The site on this target, a bacterial ABM domain-containing protein, poses a problem of mixed chemistry. Two helical stretches and a short loop place acidic and basic side chains close to small or nonpolar ones and to exposed backbone. A binder has to cover the nonpolar surface while finding partners for the polar groups it takes away from water.

Target: MIAVIFEVTLADGGRDGYLQRAARLAEQLGTMDGFVSIERFQSLNRPDRLLSLSFWRDEAALAAWRKLESHRMAQAAGRGGLFADYRLRVAAVLRDYGMHDRHQAPPDSLEAHSA

Starting antibody Fv: VH: QVQLQQSGPGLVKPSGTLSLTCAVSGAPINEYGLWSWVRQSPGRGLEWIGGIFASGSTYYSPSLKSRVTMSVDQPKNQFSLHLTSVTAADTAVYYCARLHPNGSYWGQGTLVTVSS VL: DIQLTQSPSSLSVSVGDRVTITCRASQAIGYYLAWYQQKPGKAPKLLLYAADFLASGVPSRFSGSGSGTDFTLTISSLQPEDFATYYCQHFDSLRFFGGGTKVEIK

In silico complex, binder last:
């Protein structure tokens, strides 16, 4: 599983444009085989800072999506000014577990959770 | 393995309604994808009829939009096609499909004949 | 509406031939084009997506190229199992298929 971590610092007045773009893309993103999920988070202390977290089965599916997105970015080239800054990280997920799904929880976490 | 199994009548009278159902196994129908119907007239090309996105949004081919409805039955894990006011021109093999830009899963196909 | 025009409508070819099929879109569609293969009595099968990415399990003799309005599917050395009809497809919120290209044994 691949995590894509997109940290965005919005330009002044860029929030609505970013959120509208994200909404219009959500349907197409959700049609990709290998797309798992996406969610956006608001920084508690930085109102101009958002986190977009998405999960993908593998890098091949992500690469296909990135190629399709690069075309759409080129068509929208005159619509700059949404971001003051951004950073993208692509990471492999080593373990995936939750409060109830414990199959990949490390042994010390399994012990503490049971106790 | 995602599998799509079609059901519905293979014969429909003119002016009637063509109704087909696609049962999905191996994945929940509210999972991401585009749940579609595609048809092919005998000896002719493929025509996408419409689809339902994971968001619940429906999109229909412009040429068929006035006669098409699609629906999802989440408890049964099924989606359906209704095409009204059918004529002989609607005689075709109908496929349900889960379409991705980078992959696709298809039903077995159902020949539907519009005849009196 | 996007219209896709495939050329040729049919080909008569031999095993081992290099086969080229073209698809032209009525307006620029970027890389939003897929290629499907269909054999008689079977559902279509995805071969290529995003103009040139191979779908899972598709042999490397299949390749794609193009962007914008002009796209090409190439089979470098035709095999007996490649006799089929080939469709291009544009995808966005709607889907549009080309008219198809039938590849037949000579």
């Amino acid at each position: 599983m691949i995590a894509v971590i997109f940290e965005v610092t919005l330009a002044d007045g860029g929030r609505d444009g970013y959120l509208q773009r994200a909404a219009r893309l959500a349907e197409q993103l959700g049609t990709m085989d290998g797309f798992v999920s996406i969610e956006r988070f608001q920084s508690l202390n930085r109102p101009d800072r958002l986190l977009s977290l998405s999960f993908w089965r593998d890098e091949a599916a992500l690469a296909a999506w990135r190629k399709l997105e690069s075309h759409r970015m080129a068509q929208a080239a005159g619509r700059g000014g949404l971001f003051a800054d951004y950073r993208l990280r692509v990471a492999a997920v080593l373990r995936d577990y939750g409060m109830h799904d414990r199959h990949q929880a490390p042994p010390d976490s399994l012990e503490a959770h049971s106790a | 393995q995602v599998q799509l199994q079609q059901s519905g009548p293979g014969l429909v009278k003119p002016s009637g309604t063509l109704s087909l159902t696609c049962a999905v196994s191996g994945a929940p129908i509210n999972e991401y994808g585009l749940w579609s119907w595609v048809r092919q007239s005998p000896g002719r090309g493929l025509e996408w009829i419409g689809g339902i996105f994971a968001s619940g949004s429906t999109y229909y081919s412009p040429s068929l939009k006035s006669r098409v409805t699609m629906s999802v039955d989440q408890p049964k894990n099924q989606f359906s096609l209704h095409l009204t006011s059918v004529t002989a021109a609607d005689t075709a093999v109908y496929y349900c499909a889960r379409l991705h830009p980078n992959g696709s899963y298809w039903g077995q196909g159902t020949l539907v004949t519009v005849s009196s | 509406d996007i219209q896709l025009t495939q050329s040729p409508s049919s080909l008569s070819v031999s095993v081992g031939d290099r086969v080229t099929i073209t698809c032209r879109a009525s307006q620029a569609i970027g890389y939003y084009l897929a290629w499907y293969q269909q054999k008689p009595g079977k559902a279509p099968k995805l071969l290529l997506y995003a103009a040139d990415f191979l779908a899972s399990g598709v042999p490397s003799r299949f390749s794609g190229s193009g962007s914008g309005t002009d796209f090409t599917l190439t089979i470098s050395s035709l095999q007996p199992e490649d006799f089929a009809t080939y469709y291009c497809q544009h995808f966005d919120s709607l889907r549009f298929f080309g008219g198809g290209t039938k590849v037949e044994i000579k």

All structures and outcomes here are model predictions, and none has been checked by experiment. Residues are numbered sequentially along each chain, with binder residues marked VH or VL. Each trial is compared with the template, the best design up to that point.

## Trial 1: VL 52

If VL Asp52→Glu were adopted, would it be worth keeping for binding? Prediction: not especially; binding barely changes, and the template stays.

In CDR-L2, Asp52 forms a salt bridge with target Lys67. The longer Glu preserves it and adds packing against the lysine. VL Tyr32 gains a hydrogen bond to target Arg72, while the VL Ala50 backbone loses one to Lys67. Either acid appears to serve.

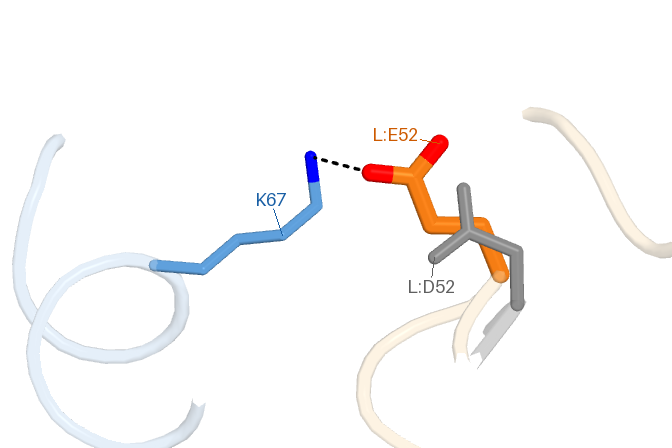
VL Asp52→Glu beside target Lys67, with the old side chain gray, the new one orange and target residues blue. Only one of the repeated predictions is pictured each time, with dashes for its possible hydrogen bonds; a bond that most other predictions lack is treated as absent in the text.

## Trial 2: VH 34

Is VH Leu34→Pro likely to harm binding? Prediction: yes, likely harmful, so Leu stays.

Leu34, in CDR-H1, only grazes target Thr31, and the Pro variant has no reliable binding pose. So small a contact hardly explains the loss. Proline restricts the backbone and may distort the loop beside VH Gly33, which hydrogen-bonds to the target.

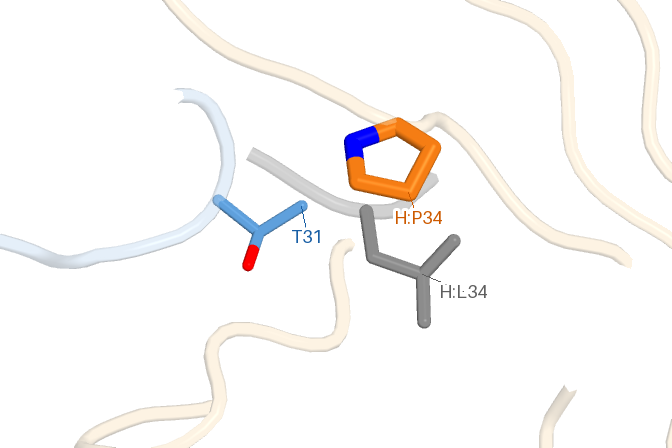
VH Leu34→Pro near target Thr31.

## Trial 3: VH 100

Is VH His100→Met harmful or helpful to the complex? Prediction: helpful, and this variant becomes the template.

His100, in CDR-H3, packs against target Thr31 and Asp33 and hydrogen-bonds to their backbone. Met retains the packing without those bonds, and VL Tyr32 also loses its bond to the target Leu68 backbone. The contacts alone do not explain the gain, though a flexible, nonpolar side chain may fit this spot better than a rigid, polar ring.

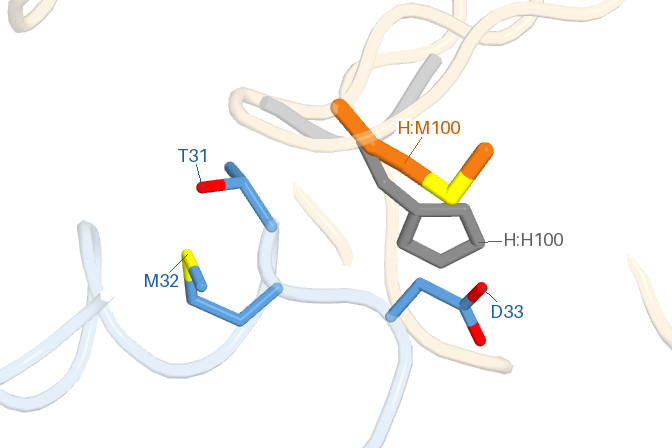
VH His100→Met with target Thr31, Met32 and Asp33.

## Trial 4: VH 57

How does VH Ser57→Val change affinity? Prediction: it probably lowers it, and Ser is retained.

The Ser57 hydroxyl, in CDR-H2, hydrogen-bonds to target Glu27. With Val, the complex cannot be modelled with confidence. Its branched hydrocarbon side chain offers no donor and could shield the carboxylate from water while giving nothing in return.

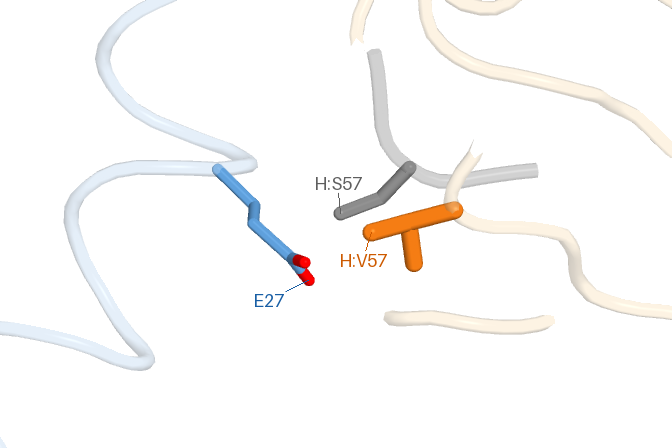
VH Ser57→Val next to target Glu27.

## Trial 5: VH 33

Would VH Gly33→Tyr leave the antibody binding any differently from the template? Prediction: yes, much more weakly; Gly remains.

Gly33, in CDR-H1, makes a backbone-to-backbone hydrogen bond with target Gly30. No dependable pose emerges for Tyr. Such a bond brings the two main chains close, probably leaving no room for an aromatic ring.

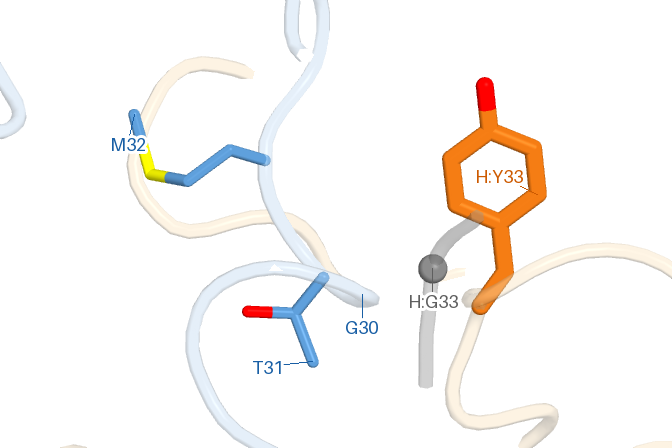
VH Gly33→Tyr, laid onto the template's pose, with target Gly30, Thr31 and Met32.

## Trial 6: VH 53

Would VH Phe53→Arg be worth keeping for binding? Prediction: not especially; binding is about the same, and Phe stays.

In CDR-H2, Phe53 lies against target Glu27 and Thr31. Arg instead forms a salt bridge with Glu27, hydrogen-bonds to its backbone and packs against target Gly30. VH Tyr59 stops packing against Glu27, while VL Tyr31 picks up target His71. The new polar contacts may merely repay the lost packing and the cost of stripping water from charges.

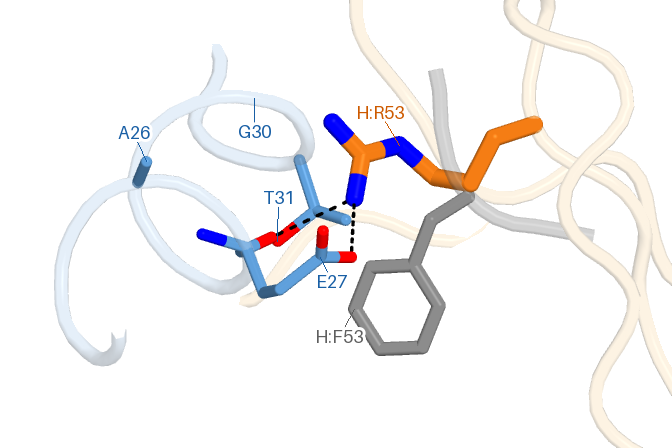
VH Phe53→Arg with target Ala26, Glu27, Gly30 and Thr31.

## Trial 7: VL 50

Is VL Ala50→Pro likely to harm binding? Prediction: yes, likely very harmful, so it is dropped.

Ala50, in CDR-L2, rests against target Leu68, and the Pro variant cannot be placed reliably on the target. Proline removes the backbone NH and narrows the shapes the loop can take, which could disturb its fit against this helix.

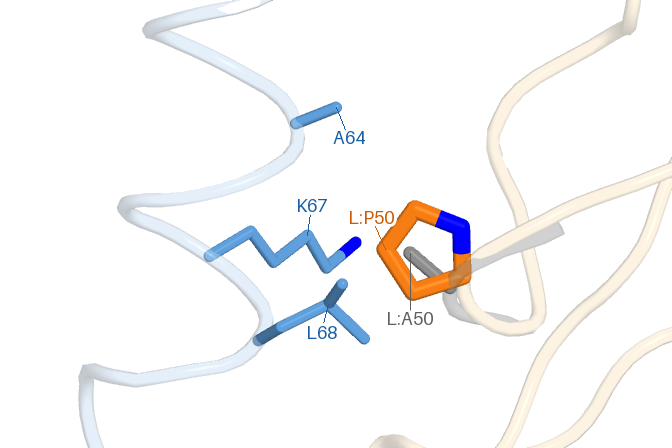
VL Ala50→Pro, laid onto the template's pose, with target Ala64, Lys67 and Leu68.

## Trial 8: VH 33

Is VH Gly33→Leu harmful or helpful to the complex? Prediction: very harmful; the template is unchanged.

Where Gly bonds to the backbone of target Gly30, Leu gives no trustworthy pose. An aliphatic side chain thus fares as badly as the aromatic one. Both results suggest a shortage of space, or a backbone shape that glycine adopts most easily.

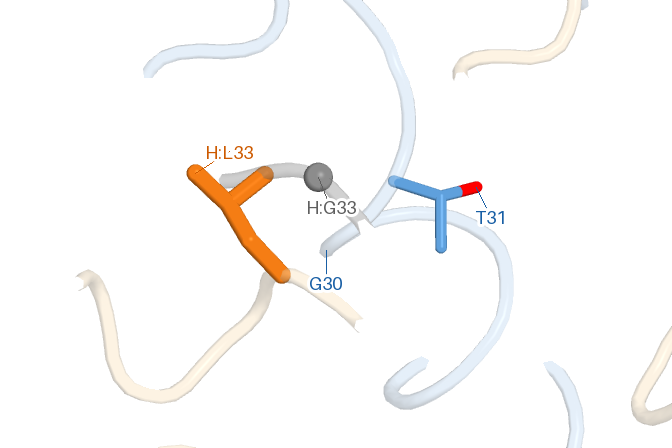
VH Gly33→Leu, laid onto the template's pose, with target Gly30 and Thr31.

## Trial 9: VH 101 and 102

How does VH Pro101→Met + VH Asn102→Phe change affinity? Prediction: it probably lowers it sharply, and neither is kept.

In CDR-H3, Pro101 packs against target Thr31 and Met32. Asn102 touches target Met32 and Asp33 and hydrogen-bonds to the Asp33 backbone. The variant's pose is uncertain. Added bulk, lost loop rigidity and a lost polar group are all plausible causes, and the two mutations cannot be judged separately.

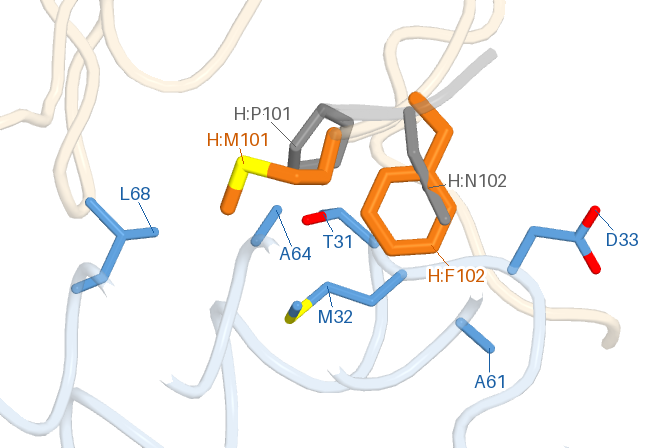
VH Pro101→Met + VH Asn102→Phe with target Thr31, Met32, Asp33, Ala61, Ala64 and Leu68.

## Trial 10: VH 100 and VL 31

Would VH Met100→Gln + VL Tyr31→Asp alter binding relative to the template? Prediction: yes, it is much weaker, and both are discarded.

Met100 covers target Thr31 and Asp33, while Tyr31, in CDR-L1, lies against target Lys67. No convincing complex is found for the pair. Both mutations make a packing residue more polar, and either could be responsible. Putting an acid near the lysine does not rescue the combination.

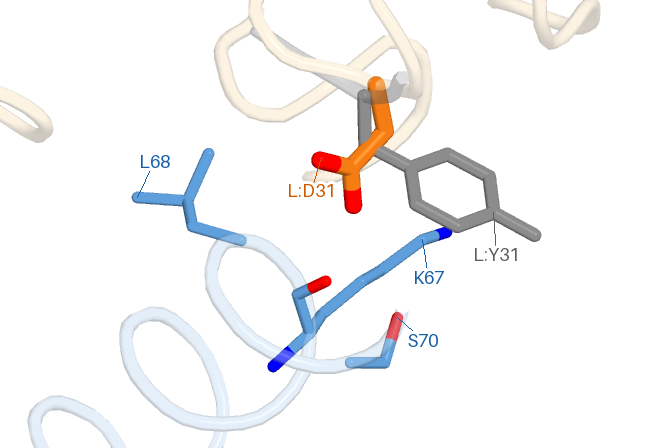
VL Tyr31→Asp, laid onto the template's pose, with target Lys67, Leu68 and Ser70.

## Trial 11: VH 57 and 102

If VH Ser57→Asn + VH Asn102→Glu were adopted, would the pair be worth keeping? Prediction: no, binding declines steeply, so the template stands.

Ser57 hydrogen-bonds to target Glu27, and Asn102 to the target Asp33 backbone. The variant has no well-defined pose. Asn may be too large to reproduce the serine's geometry, while Glu lacks a side-chain donor and brings negative charge toward Asp33. Their separate effects are unknown.

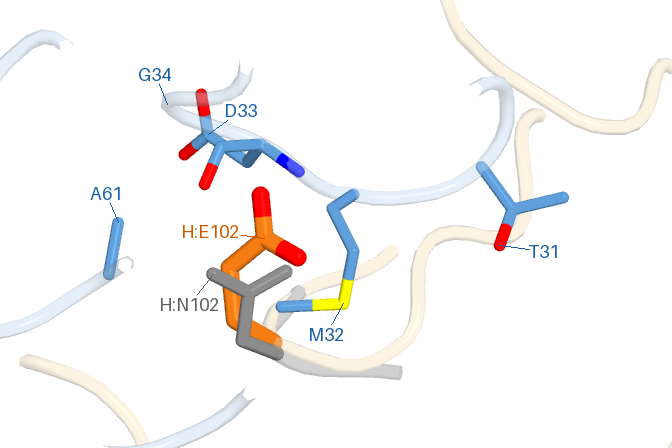
VH Asn102→Glu, laid onto the template's pose, with target Thr31, Met32, Asp33, Gly34 and Ala61.

## Trial 12: VL 95

Is VL Arg95→Leu likely to harm binding? Prediction: no, likely beneficial, and it joins VH Met100 in the template.

Arg95, in CDR-L3, only brushes target Thr31, and Leu makes no lasting contact with the target. VL Phe91 shifts its packing from target Leu68 to Thr31, and VL Tyr32 stops packing against target Arg72. The benefit seems indirect, perhaps from removing a bulky, poorly paired charge and letting its neighbours settle.

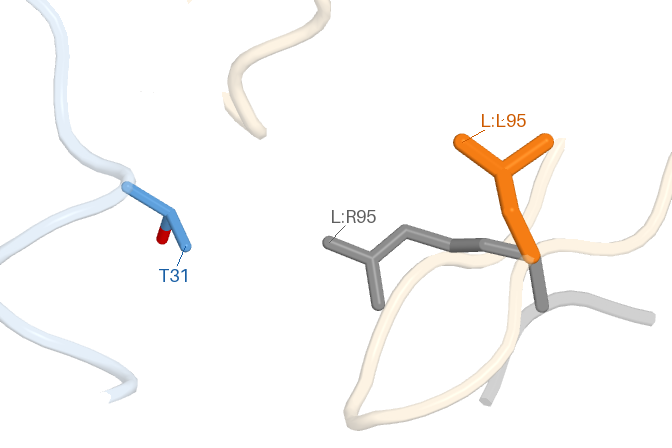
VL Arg95→Leu near target Thr31.

## Trial 13: VL 53

Is VL Phe53→Ile harmful or helpful to the complex? Prediction: neither; it is roughly neutral and is not adopted.

Phe53, in CDR-L2, spreads over target Ala63, Ala64 and Lys67. The smaller Ile only skims Ala64 and Lys67. Since so much contact can go with little effect, the ring probably contributes less than its footprint suggests.

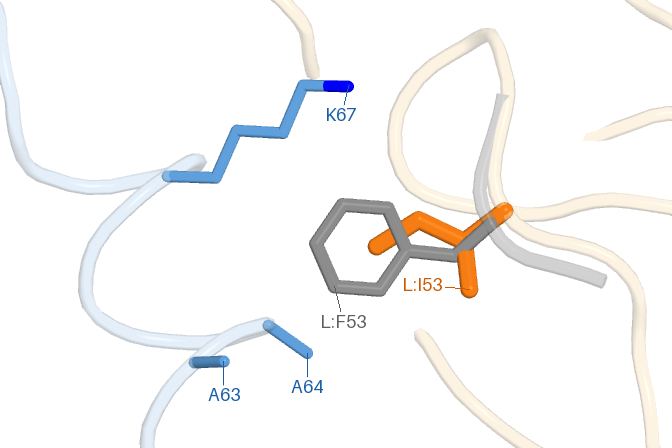
VL Phe53→Ile with target Ala63, Ala64 and Lys67.

## Trial 14: VH 32 and 54

How does VH Tyr32→Asn + VH Ala54→Arg change affinity? Prediction: it probably raises it greatly, and both enter the template.

Tyr32, in CDR-H1, packs against target Gly30. Asn keeps that contact, adds target Met32 and hydrogen-bonds to the backbone of target Met32 and Phe35. In CDR-H2, Ala54 scarcely reaches Gly30, whereas Arg lies against both Gly30 and Phe35.

A compact amide suits exposed backbone, and arginine's long side chain can pack where alanine falls short. Both may help, but neither is tested alone, so the credit belongs to the pair.

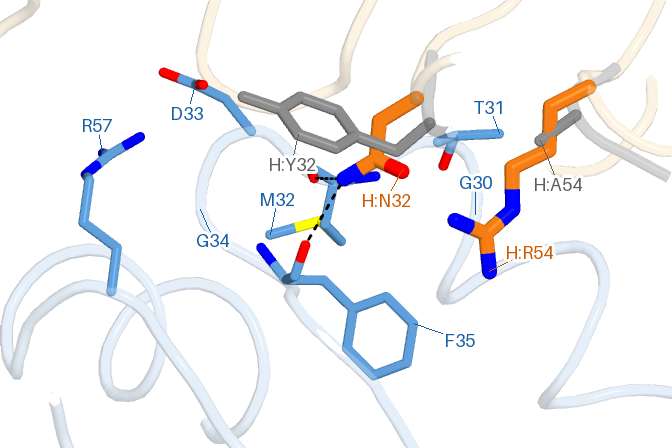
VH Tyr32→Asn + VH Ala54→Arg with target Gly30 through Phe35 and target Arg57.

## Trial 15: VL 30

Would VL Gly30→Arg leave the antibody binding any differently? Prediction: yes, more weakly, so Gly is kept.

Gly30, in CDR-L1, makes only glancing contact with target His71. Arg packs against that histidine but puts its positive charge close to target Arg72, and VH Tyr59 loses its packing against target Glu27. Repulsion plausibly outweighs the added contact.

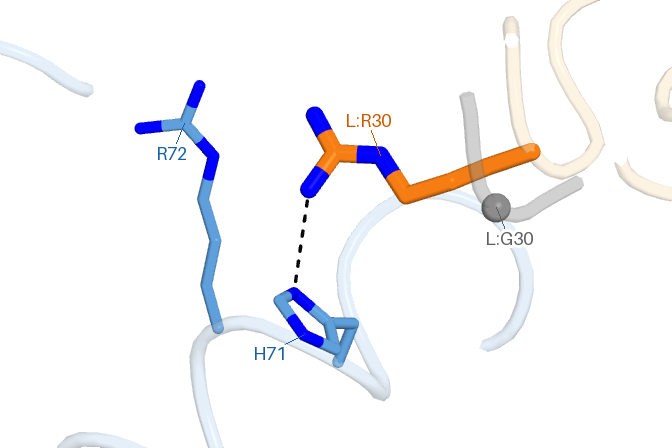
VL Gly30→Arg with target His71 and Arg72.

## Trial 16: VL 52

Would VL Asp52→Trp be worth keeping for binding? Prediction: no, binding declines, and Asp remains.

Trp packs against target Lys67 but gives up the salt bridge that Asp makes. Together with the neutral result for Glu, this suggests that negative charge matters more here than contact area.

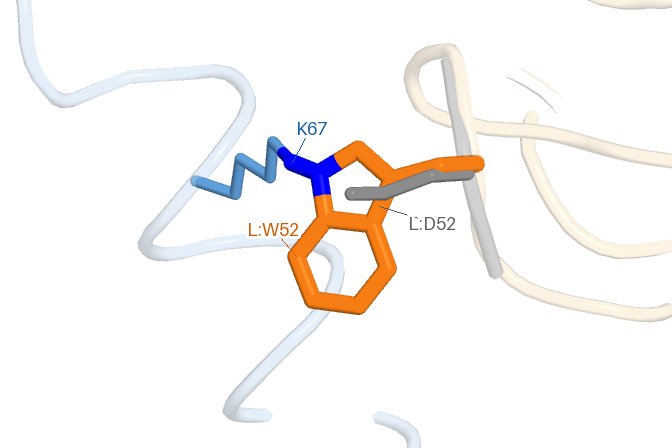
VL Asp52→Trp beside target Lys67.

## Trial 17: VL 32

Is VL Tyr32→His likely to harm binding? Prediction: no, likely neutral; the template keeps Tyr.

Tyr32, in CDR-L1, packs against target Leu68 and hydrogen-bonds to target Glu69. His maintains the packing and bonds to the Leu68 backbone instead. Either polar ring seems able to cover the leucine and find a partner nearby.

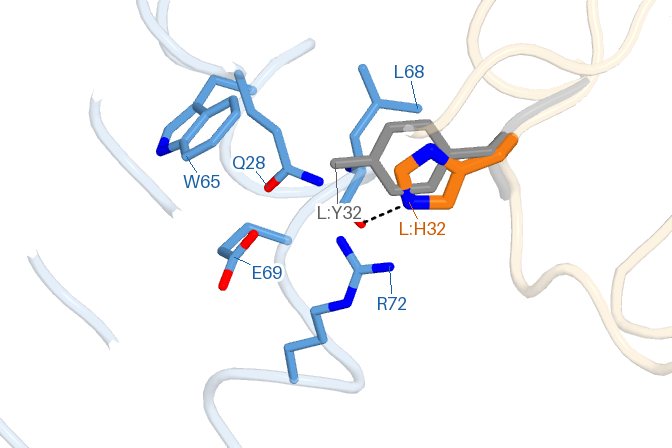
VL Tyr32→His with target Gln28, Trp65, Leu68, Glu69 and Arg72.

## Trial 18: VL 53

Is VL Phe53→Leu harmful or helpful to the complex? Prediction: neither to any clear degree, so Phe stays.

Of the ring's contacts with target Ala63, Ala64 and Lys67, Leu retains only Ala64. VL Tyr31 also loses its packing against target His71. As with Ile, a smaller nonpolar residue appears sufficient.

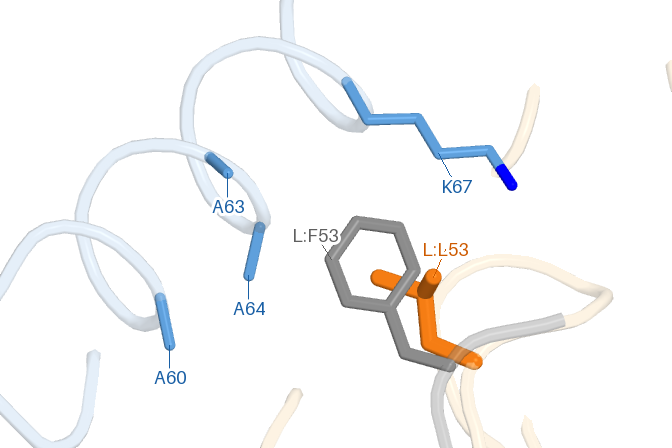
VL Phe53→Leu with target Ala60, Ala63, Ala64 and Lys67.

## The resulting design

The best design overall is the template from trial 14, carrying VH Tyr32→Asn + VH Ala54→Arg + VH His100→Met + VL Arg95→Leu. It is predicted to bind far better than the starting Fv, with a confidently modelled interface.

Final Fv: VH: QVQLQQSGPGLVKPSGTLSLTCAVSGAPINENGLWSWVRQSPGRGLEWIGGIFRSGSTYYSPSLKSRVTMSVDQPKNQFSLHLTSVTAADTAVYYCARLMPNGSYWGQGTLVTVSS VL: DIQLTQSPSSLSVSVGDRVTITCRASQAIGYYLAWYQQKPGKAPKLLLYAADFLASGVPSRFSGSGSGTDFTLTISSLQPEDFATYYCQHFDSLLFFGGGTKVEIK

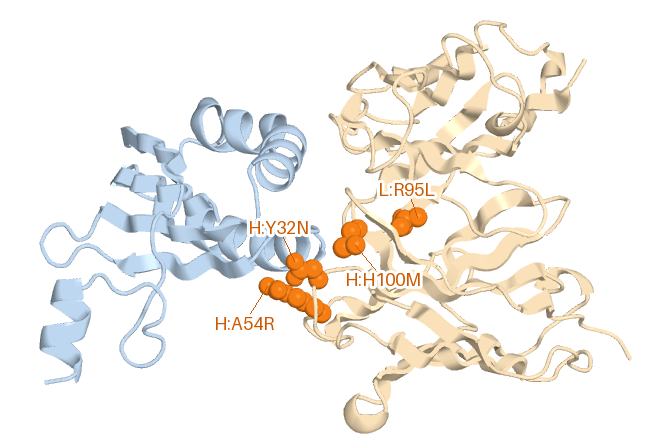
The whole final complex, with the target pale blue, the binder pale orange and side chains that differ from the start as orange spheres.

## What this target wants

Along target Gly30 to Phe35, the predictions favor close packing and hydrogen bonds to the backbone. That means glycine at VH 33, the VH Asn32 and Arg54 pair, and nonpolar Met at VH 100. VH Pro101 and Asn102 are best retained, although they are changed only in combinations. At target Glu27, they favor the small hydroxyl donor of VH Ser57, supported by VH Tyr59, with either Phe or Arg at VH 53.

On the other helix, they favor an acid at VL 52 for target Lys67, with VL Ala50 and a polar ring at VL 32 against target Leu68. VL 53 accepts Phe, Ile or Leu, and VL 95 does better with Leu than with Arg.

The predictions argue against bulk at VH 33, proline at VH 34 or VL 50, positive charge at VL 30 near target Arg72, and nonpolar replacements for VH Ser57 or VL Asp52, the partners of the target's charges.